# Designing an antibody Fv against an excisionase-family DNA binding protein

The target is an excisionase-family DNA binding domain-containing protein from *Terriglobus roseus*, or possibly one domain of it.

Target (residues unprefixed): MPNSEERVPLVSERMRSRLAGEVLTPKEVASELKLNERTVVRHLTEGKLPGVKVGSVWRIPRARLELFLWTGEV

Starting Fv (heavy chain H:, light chain L:, each numbered sequentially): VH: EVQLVQSGAEVKKPGESLKISCKGSGYSFDYYRIGWVRQMPGKGLEWMGVIVPGYGLSRYSPSFQGQVTISADKSISTAYLQWSSLKASDTAMYYCARDSEEKKGTLERILMVVWGKGTTVTVSS VL: QSVLTQPPSASGTPGQRVTISCSGSSSKFRRSNFYWYQQLPGTAPKLFIYRNNNRRSGVPDRFSGSKSGTSASLAISGLRSEDEADYYCAAVDRSLLGFVFGTGTKVTVL

The two are predicted to dock like this:
């Protein structure tokens, strides 16, 4: 079972995505990718990760992040 | 010059382990995805999976999940495809390929643009 | 198992136009861009067409791609003997977040 380390083993992939948030902050992305937050912000600024900056805050849609990570599409 | 240099041909017996390599040069290895493709003799192309070397993250086609391991060593700009126990049905040509930018400053990629020459793997008694 | 279906073969005489279809399920490929690869005998595949209708630099303009719904097509006009090769479509399967190659088409120049 993929992700068998979770305490809620019957949680579907769709439900898990919703519980983990639909839009991530750089801190949350850093936690999930096991990166330093500064590295995530640098990659966003350099166009190496998808995201939208609203004012001074980066917003990273989970679906766009996953599509980009695995396929390079946006 | 952007290149993917694959390791040499392999002749193995069923049950043996094998790790073949794909070394990237002429570019920033960490940023670009490396995909692996199998082509069995006389057959078509099969996407096996992909690695994002900068994050050490791999994803597999369902047909290959649990059958192979895709990994990378960033320090030597090299991606790997690995079997713990080869079968005769693993006899094939194996390609690695990298994505590319379409236009400078855009996020979207063109998939499977730069290809290695392939590694022939023969598994027979 | 995701499938992009192509005819197994296509043929023409020099100067003719050959068209290769590529189709897959709407649920997996409706929003996907299609790619086309040429594979000459004994060599690695080479990207010819990306994102449905864009030719890679250095690819002759007699090669063109198009998409209609969940179907893609590669056309080779002015067929030449060097065009004899295997051709594969490919696209992202957005439900699996993975890349899929078509079944392949052998083009023969008569």
């Amino acid at each position: 079972m993929p992700n068998s380390e979770e305490r809620v083993p019957l949680v579907s992939e769709r439900m898990r995505s919703r519980l983990a948030g639909e839009v991530l902050t750089p801190k949350e992305v850093a936690s999930e990718l096991k990166l330093n937050e500064r590295t995530v912000v640098r990659h966003l600024t350099e166009g190496k990760l998808p995201g939208v900056k609203v004012g001074s805050v980066w917003r990273i849609p989970r679906a766009r992040l996953e599509l980009f990570l695995w396929t390079g599409e946006v | 010059e952007v290149q993917l240099v694959q390791s040499g041909a392999e002749v193995k017996k069923p049950g043996e382990s094998l790790k073949i390599s794909c070394k990237g040069s002429g570019y920033s290895f960490d940023y670009y995805r490396i995909g692996w493709v199998r082509q069995m003799p006389g057959k078509g192309l099969e996407w096996m999976g992909v690695i994002v070397p900068g994050y050490g993250l791999s994803r597999y086609s369902p047909s290959f999940q649990g059958q192979v391991t895709i990994s990378a060593d960033k320090s030597i700009s090299t991606a790997y495809l690995q079997w713990s126990s080869l079968k005769a049905s693993d006899t094939a040509m194996y390609y690695c390929a990298r994505d590319s930018e379409e236009k400078k400053g855009t996020l979207e990629r063109i998939l499977m643009v730069v290809w290695g020459k392939g590694t022939t793997v023969t598994v027979s008694s | 198992q995701s499938v992009l279906t192509q005819p197994p073969s296509a043929s023409g005489t020099p100067g003719q136009r050959v068209t290769i279809s590529c189709s897959g399920s709407s649920s997996k490929f409706r929003r996907s861009n299609f790619y086309w690869y040429q594979q000459l005998p004994g060599t690695a595949p080479k990207l010819f067409i990306y994102r449905n209708n864009n030719r890679r630099s250095g690819v002759p303009d007699r090669f063109s791609g198009s998409k209609s719904g969940t179907s893609a097509s590669l056309a080779i006009s002015g067929l030449r003997s060097e065009d004899e090769a295997d051709y594969y479509c490919a696209a992202v399967d957005r439900s699996l977040l993975g890349f899929v190659f078509g079944t392949g088409t052998k083009v023969t120049v008569l």

All structures and outcomes here are computational predictions, and none comes from an assay.

## Round 1: What does H:Y55L do in CDR-H2?

It ties with the starting design in the prediction and is not kept. H:Tyr55 lies against the target's Leu35, His43, Leu49 and Leu69 and hydrogen-bonds to His43. Leucine, shorter and without a hydroxyl, only grazes Leu69. The contacts do not explain why that loss costs so little.

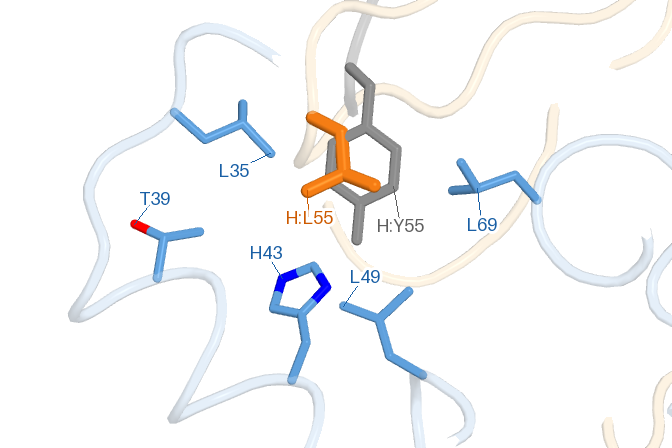
H:Y55L near Leu35, His43, Leu49 and Leu69, with the old side chain gray, the new one orange and target residues blue. In every panel, a dashed line is a polar contact in that particular model; the text goes by what most predictions agree on, which may be fewer bonds.

## Round 2: How does CDR-L3 respond to L:G98P?

The variant underperforms in silico and is dropped. L:Gly98 just brushes Thr71, and with proline the complex cannot be placed reliably. Proline's ring restricts the backbone and may distort the loop, though this is only an inference.

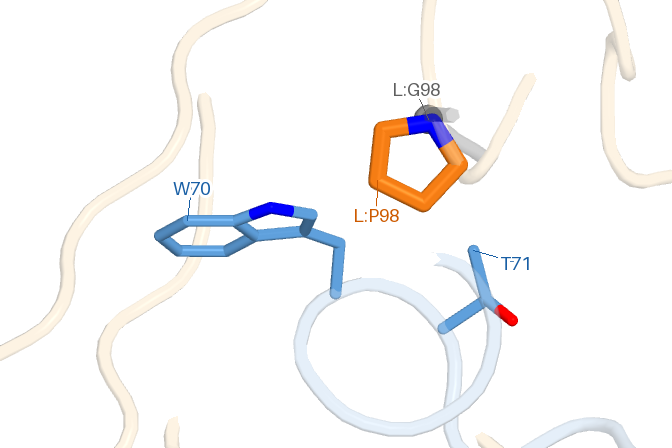
L:G98P, overlaid on the earlier pose, near Trp70 and Thr71.

## Round 3: What comes of L:Y35W + L:L97F?

The pair is level by the score, so the starting design stays. In CDR-L1, L:Trp35 rests on Glu73, which tyrosine hardly reached. In CDR-L3, L:Phe97 adds Glu66 to leucine's contacts with Leu67 and Trp70. However, L:Arg94 loses its salt bridge to Glu73, perhaps cancelling the extra packing.

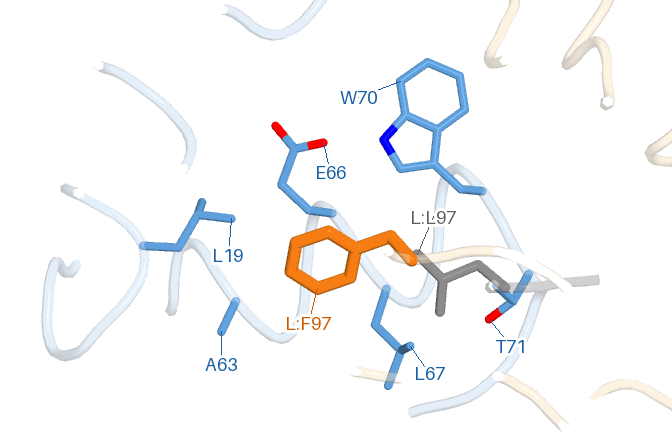
L:L97F near Glu66, Leu67 and Trp70.

## Round 4: What happens with H:L107D in CDR-H3?

The prediction hardly moves, and the replacement is set aside. H:Leu107 nestles among Lys48, Leu49, Pro50, Phe68 and Val74, whereas aspartate meets only Gly47. A charged group seems ill suited to this largely nonpolar patch, so the contacts leave the tie unexplained.

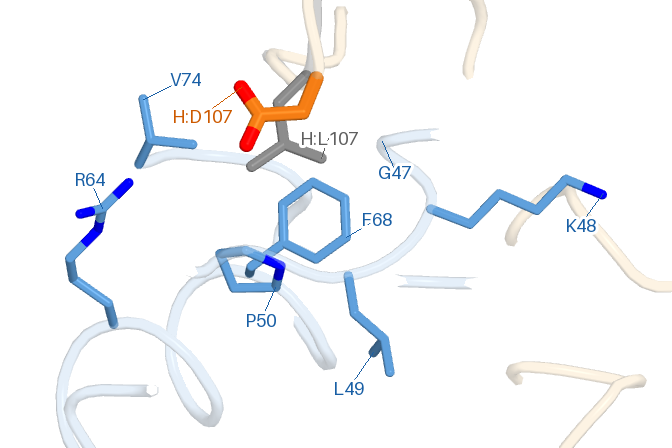
H:L107D near Gly47, Lys48, Leu49, Pro50, Phe68 and Val74.

## Round 5: How does H:V50G fare in CDR-H2?

It comes out behind in the prediction and is discarded. Valine and glycine both barely reach Trp70, but the pose shifts. H:Arg33 trades its hydrogen bonds to the Phe68 and Leu69 backbone for one to the Trp70 backbone. H:Tyr55 loses its bond to His43, while L:Asn33 gains one to Glu73. Valine may help hold the neighboring residues in register.

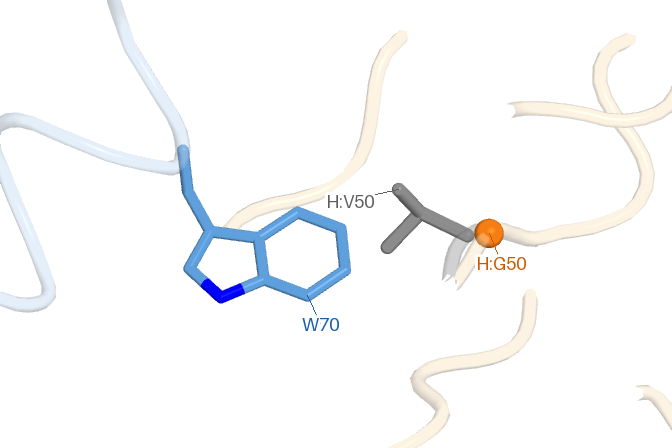
H:V50G near Trp70, with the old binder overlaid on the new pose.

## Round 6: What does L:G98L bring to CDR-L3?

This variant outperforms the starting design in silico and becomes the best design so far. Glycine skimmed Thr71, and leucine makes no lasting contact with the target, so the benefit is probably indirect. Leucine may steady the loop while leaving the backbone freedom that proline removes.

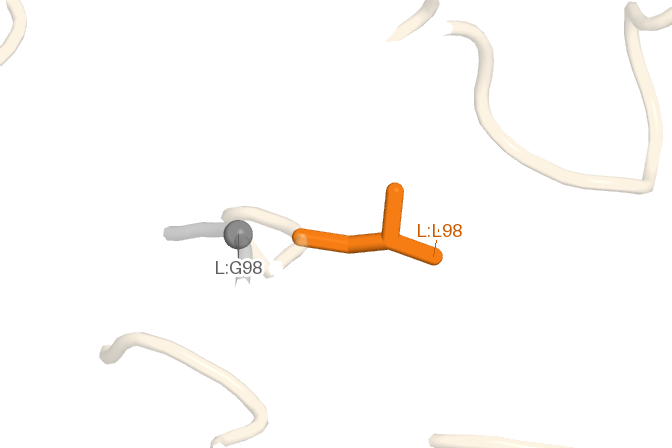
L:G98L, with no target residue near enough to be drawn.

## Round 7: What follows from H:R59T + L:L97T?

The pair is inferior by the score, and neither replacement is kept. In CDR-H2, H:Thr59 meets Trp70 as arginine did. L:Thr97 retains Leu67 and Trp70 but loses Glu66, which leucine now reaches, and L:Arg94 comes away from Leu67. Two shorter side chains may cover this helix less well, but their effects cannot be separated.

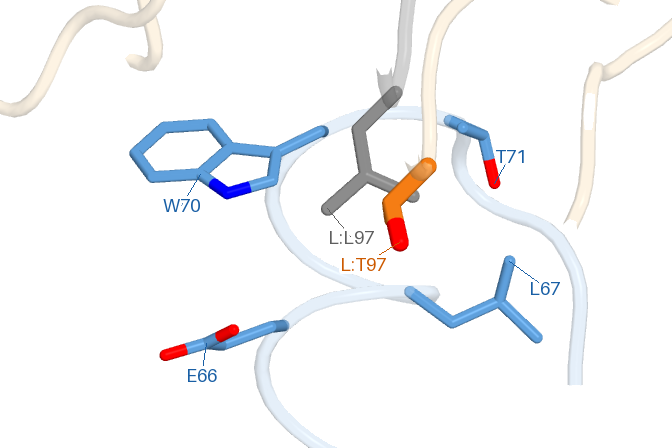
L:L97T near Glu66, Leu67 and Trp70.

## Round 8: Where does H:S58T + H:R59F lead?

This CDR-H2 pair underperforms the best design so far in silico and is rejected. H:Thr58 adds faint contacts with Val8 and Val11 to serine's light touch on Trp70, and H:Phe59 takes arginine's place against Trp70. Meanwhile H:Glu108 sits close to Glu73. Repulsion between those negative charges may contribute, though neither replacement can be singled out.

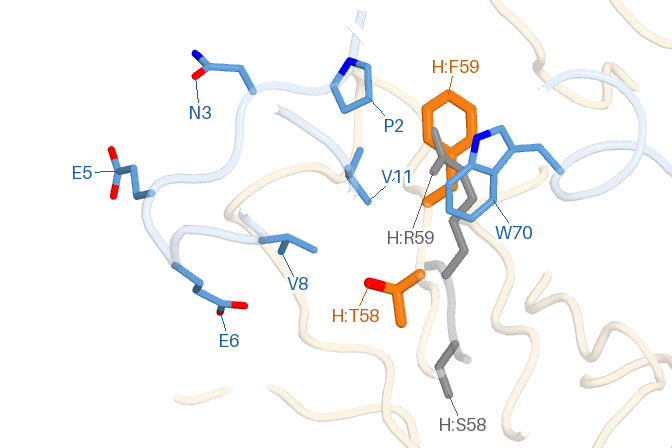
H:S58T + H:R59F near Val8, Val11 and Trp70.

## Round 9: What does H:Y55L do with L:Leu98 in place?

Here it comes out behind in the prediction, so tyrosine stays. H:Tyr55 contacts Leu33, Leu35, Leu49 and Leu69 and hydrogen-bonds to His43, while leucine keeps only Leu33 and Leu35. The lost contacts could account for the drop, but round 1 lost similar ones and tied. Their value seems to depend on the rest of the design.

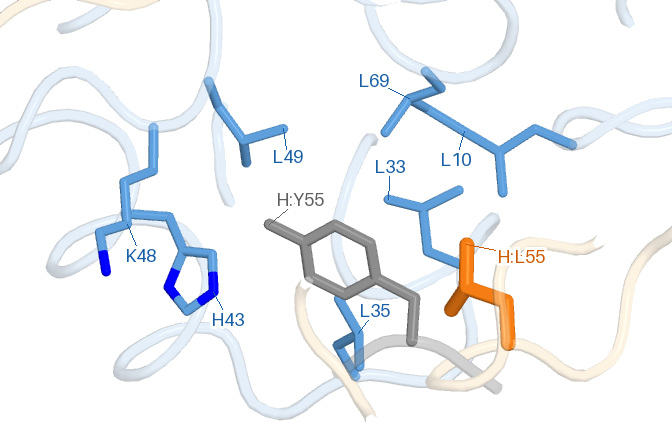
H:Y55L near Leu33, Leu35, His43, Leu49 and Leu69.

## Round 10: How does H:F29D play out in CDR-H1?

It is superior by the score and joins L:G98L in the best design so far. Phenylalanine had no stable target contact, whereas aspartate just reaches Lys48, whose positive charge may attract it.

The interface also adjusts elsewhere. H:Arg33 gains Thr71 and Gly72, and H:Leu111 gains Gly72. H:Val52 leaves Trp70, H:Glu108 leaves Val74, and H:Arg109 loses its backbone hydrogen bond to Gly72. This rearrangement may matter as much as the charge.

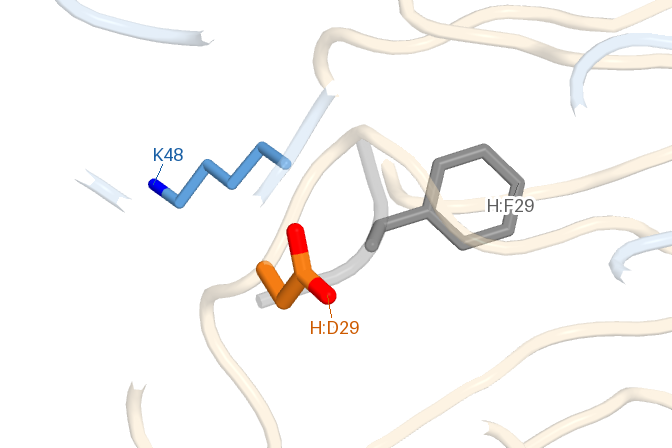
H:F29D near Lys48, with the old binder overlaid on the new pose.

## Round 11: What changes with H:L57M in CDR-H2?

The variant performs about equally in silico, and leucine is retained. Both side chains lie against Trp70. They are nonpolar and similar in size, so either probably covers the indole ring adequately.

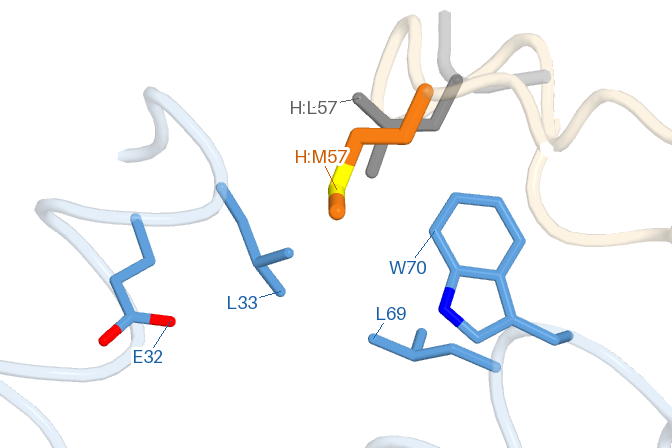
H:L57M near Leu69 and Trp70.

## Round 12: What is the effect of H:R59S + L:L97Y?

The pair draws level in the prediction and is not adopted. H:Ser59 still meets Trp70, and L:Tyr97 adds Arg16 to leucine's contacts with Glu66, Leu67 and Trp70. H:Val50 closes on Trp70, while H:Leu111 leaves Glu73. The larger tyrosine may make up for the smaller serine, but in this pairing, at least, arginine is dispensable.

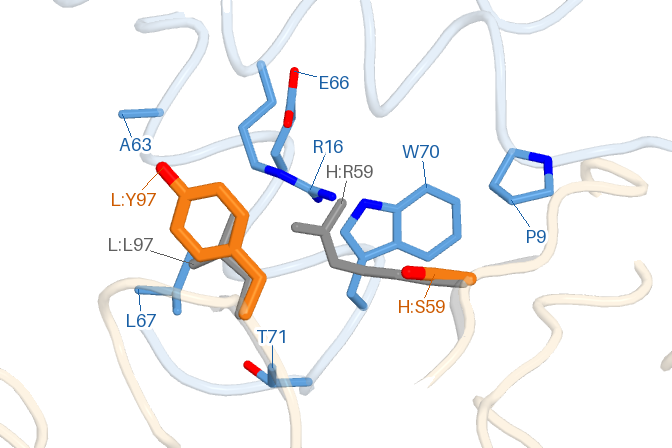
H:R59S + L:L97Y near Arg16, Glu66, Leu67 and Trp70, with the old binder overlaid on the new pose.

## Round 13: How does H:Y55L + H:T106Q turn out?

The pair comes out ahead in the prediction, and both replacements are carried forward. H:Leu55 keeps Leu33 and Leu35 but gives up tyrosine's contact with Leu69 and its hydrogen bond to His43. In CDR-H3, H:Gln106 grazes Gly47, as threonine did.

H:Tyr31 of CDR-H1 now settles against Leu35, Leu49 and Phe68, while H:Arg109 leaves Phe68. The smaller leucine may make room for H:Tyr31. Still, H:Y55L alone did not help earlier designs, and H:T106Q is untested alone, so neither can take the credit.

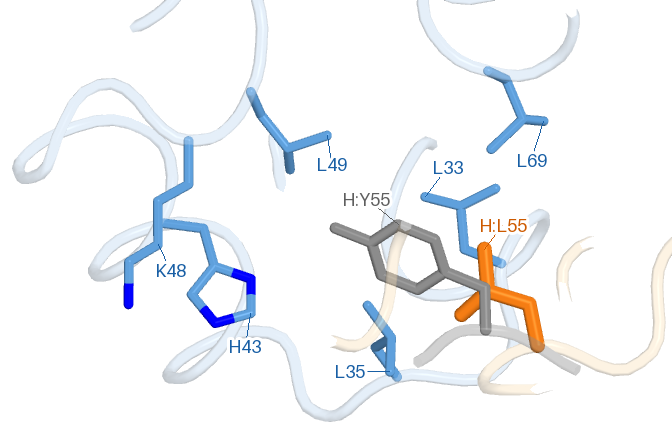
H:Y55L near Leu33, Leu35, His43 and Leu69.

## Round 14: What do the tyrosines of H:S58Y + H:R59Y do?

They are inferior by the score and are left out. Where serine brushed Trp70, H:Tyr58 reaches Ser4 and hydrogen-bonds to its backbone. H:Tyr59 stays on Trp70. The pose shifts, bringing H:Val50 onto Trp70, L:Asn33 onto Glu73 and L:Leu97 onto Arg16, but H:Tyr31 loses Leu35 and H:Glu108 loses Val74. The two rings may pull the binder from a more favorable position.

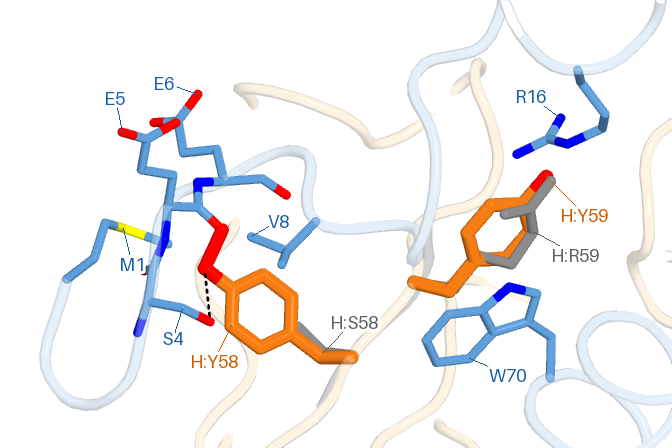
H:S58Y + H:R59Y near Ser4 and Trp70, with the old binder overlaid on the new pose.

## Round 15: What does L:N33K do in CDR-L1?

It matches the best design so far in silico, and asparagine stays. Both residues hydrogen-bond to Glu73 through their backbone, which may be why the side chain matters little. L:Arg94 gains packing against Glu73, but the lysine forms no salt bridge.

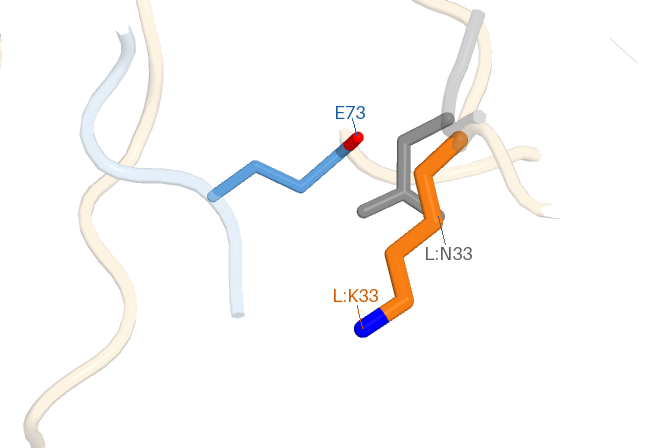
L:N33K near Glu73.

## Round 16: How is H:V50Y received in CDR-H2?

It comes out far behind in the prediction and is discarded. Valine hardly touches Trp70, whereas tyrosine presses against it and hydrogen-bonds to its backbone. H:Tyr31 exchanges Leu35 for Leu69, H:Arg109 gains Phe68, and L:Asn33 loses its bond to Glu73. The ring probably crowds the site. Since glycine also lost ground, this position seems to need a moderate size.

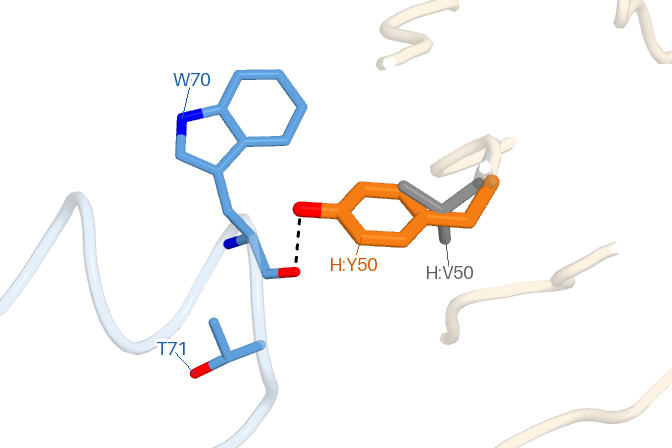
H:V50Y near Trp70 and Thr71, with the old binder overlaid on the new pose.

## Round 17: What results from H:Y31M + H:S58F?

The pair underperforms by a wide margin in silico and is not kept. H:Tyr31 contacts Leu35, His43, Leu49 and Phe68 and hydrogen-bonds to His43. Methionine retains only the packing on His43 and Leu49, and H:Leu55 slips off Leu33. H:Phe58, like serine, scarcely reaches Trp70. Losing the tyrosine's ring and hydroxyl is a plausible cause, but the phenylalanine may share the blame.

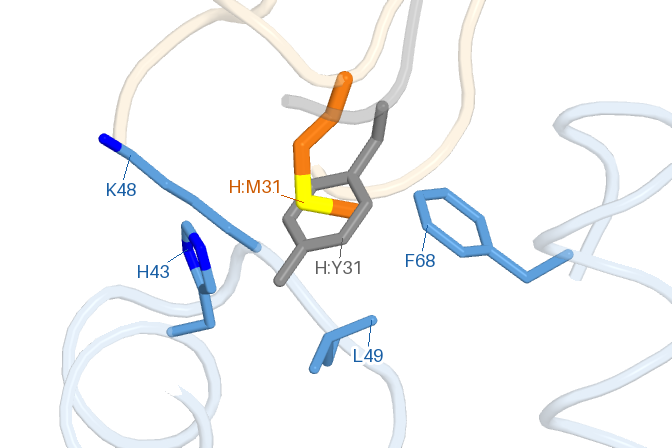
H:Y31M near His43, Leu49 and Phe68, with the old binder overlaid on the new pose.

## What does this target want from a binder?

The best design overall comes from round 13 and carries H:F29D + H:Y55L + H:T106Q + L:G98L. It is far superior to the starting design by the score, and its interface is predicted with confidence.

Final Fv: VH: EVQLVQSGAEVKKPGESLKISCKGSGYSDDYYRIGWVRQMPGKGLEWMGVIVPGLGLSRYSPSFQGQVTISADKSISTAYLQWSSLKASDTAMYYCARDSEEKKGQLERILMVVWGKGTTVTVSS VL: QSVLTQPPSASGTPGQRVTISCSGSSSKFRRSNFYWYQQLPGTAPKLFIYRNNNRRSGVPDRFSGSKSGTSASLAISGLRSEDEADYYCAAVDRSLLLFVFGTGTKVTVL

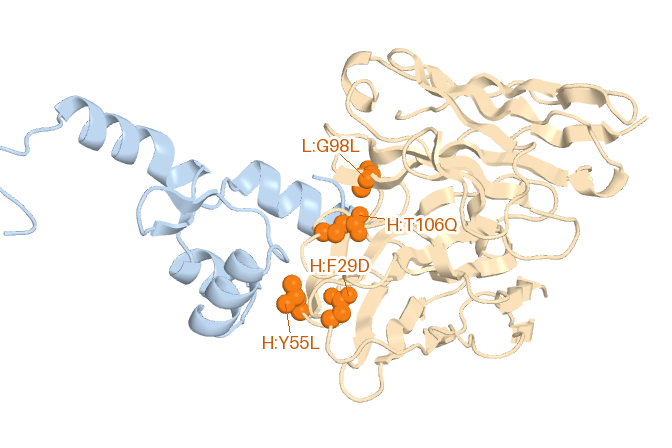
The final complex, with the target pale blue, the binder pale orange and side chains that differ from the start as orange spheres.

The predictions favor nonpolar cover for the target's hydrophobic surface. H:Tyr31 spans Leu35, Leu49 and Phe68 and hydrogen-bonds to His43, with the smaller H:Leu55 beside it on Leu33 and Leu35. Trp70 is surrounded by H:Leu57, H:Arg59 and L:Leu97. Methionine is tolerated at H:57, as are aromatic rings at L:97 in the pairs tried. H:Leu107 covers the patch around Pro50 and Phe68, although aspartate tied there.

Polar contacts complete the modelled interface. H:Arg33 hydrogen-bonds to the backbone of Phe68 and Leu69, and H:Gly105 and H:Arg109 make backbone bonds with Glu46 and Gly72. Opposite charges pair up, with H:Glu102 on Lys48 and L:Arg94 on Glu73. The predictions also favor aspartate at H:29 and leucine at L:98, though neither makes a firm target contact.

They disfavor proline at L:98 and either glycine or tyrosine in place of H:Val50. Every pair that enlarged H:Ser58 fell behind, as did the pair that removed H:Tyr31 and the one that put threonine at both H:59 and L:97. Extra contacts alone do not ensure stronger predicted binding, especially when they displace existing ones.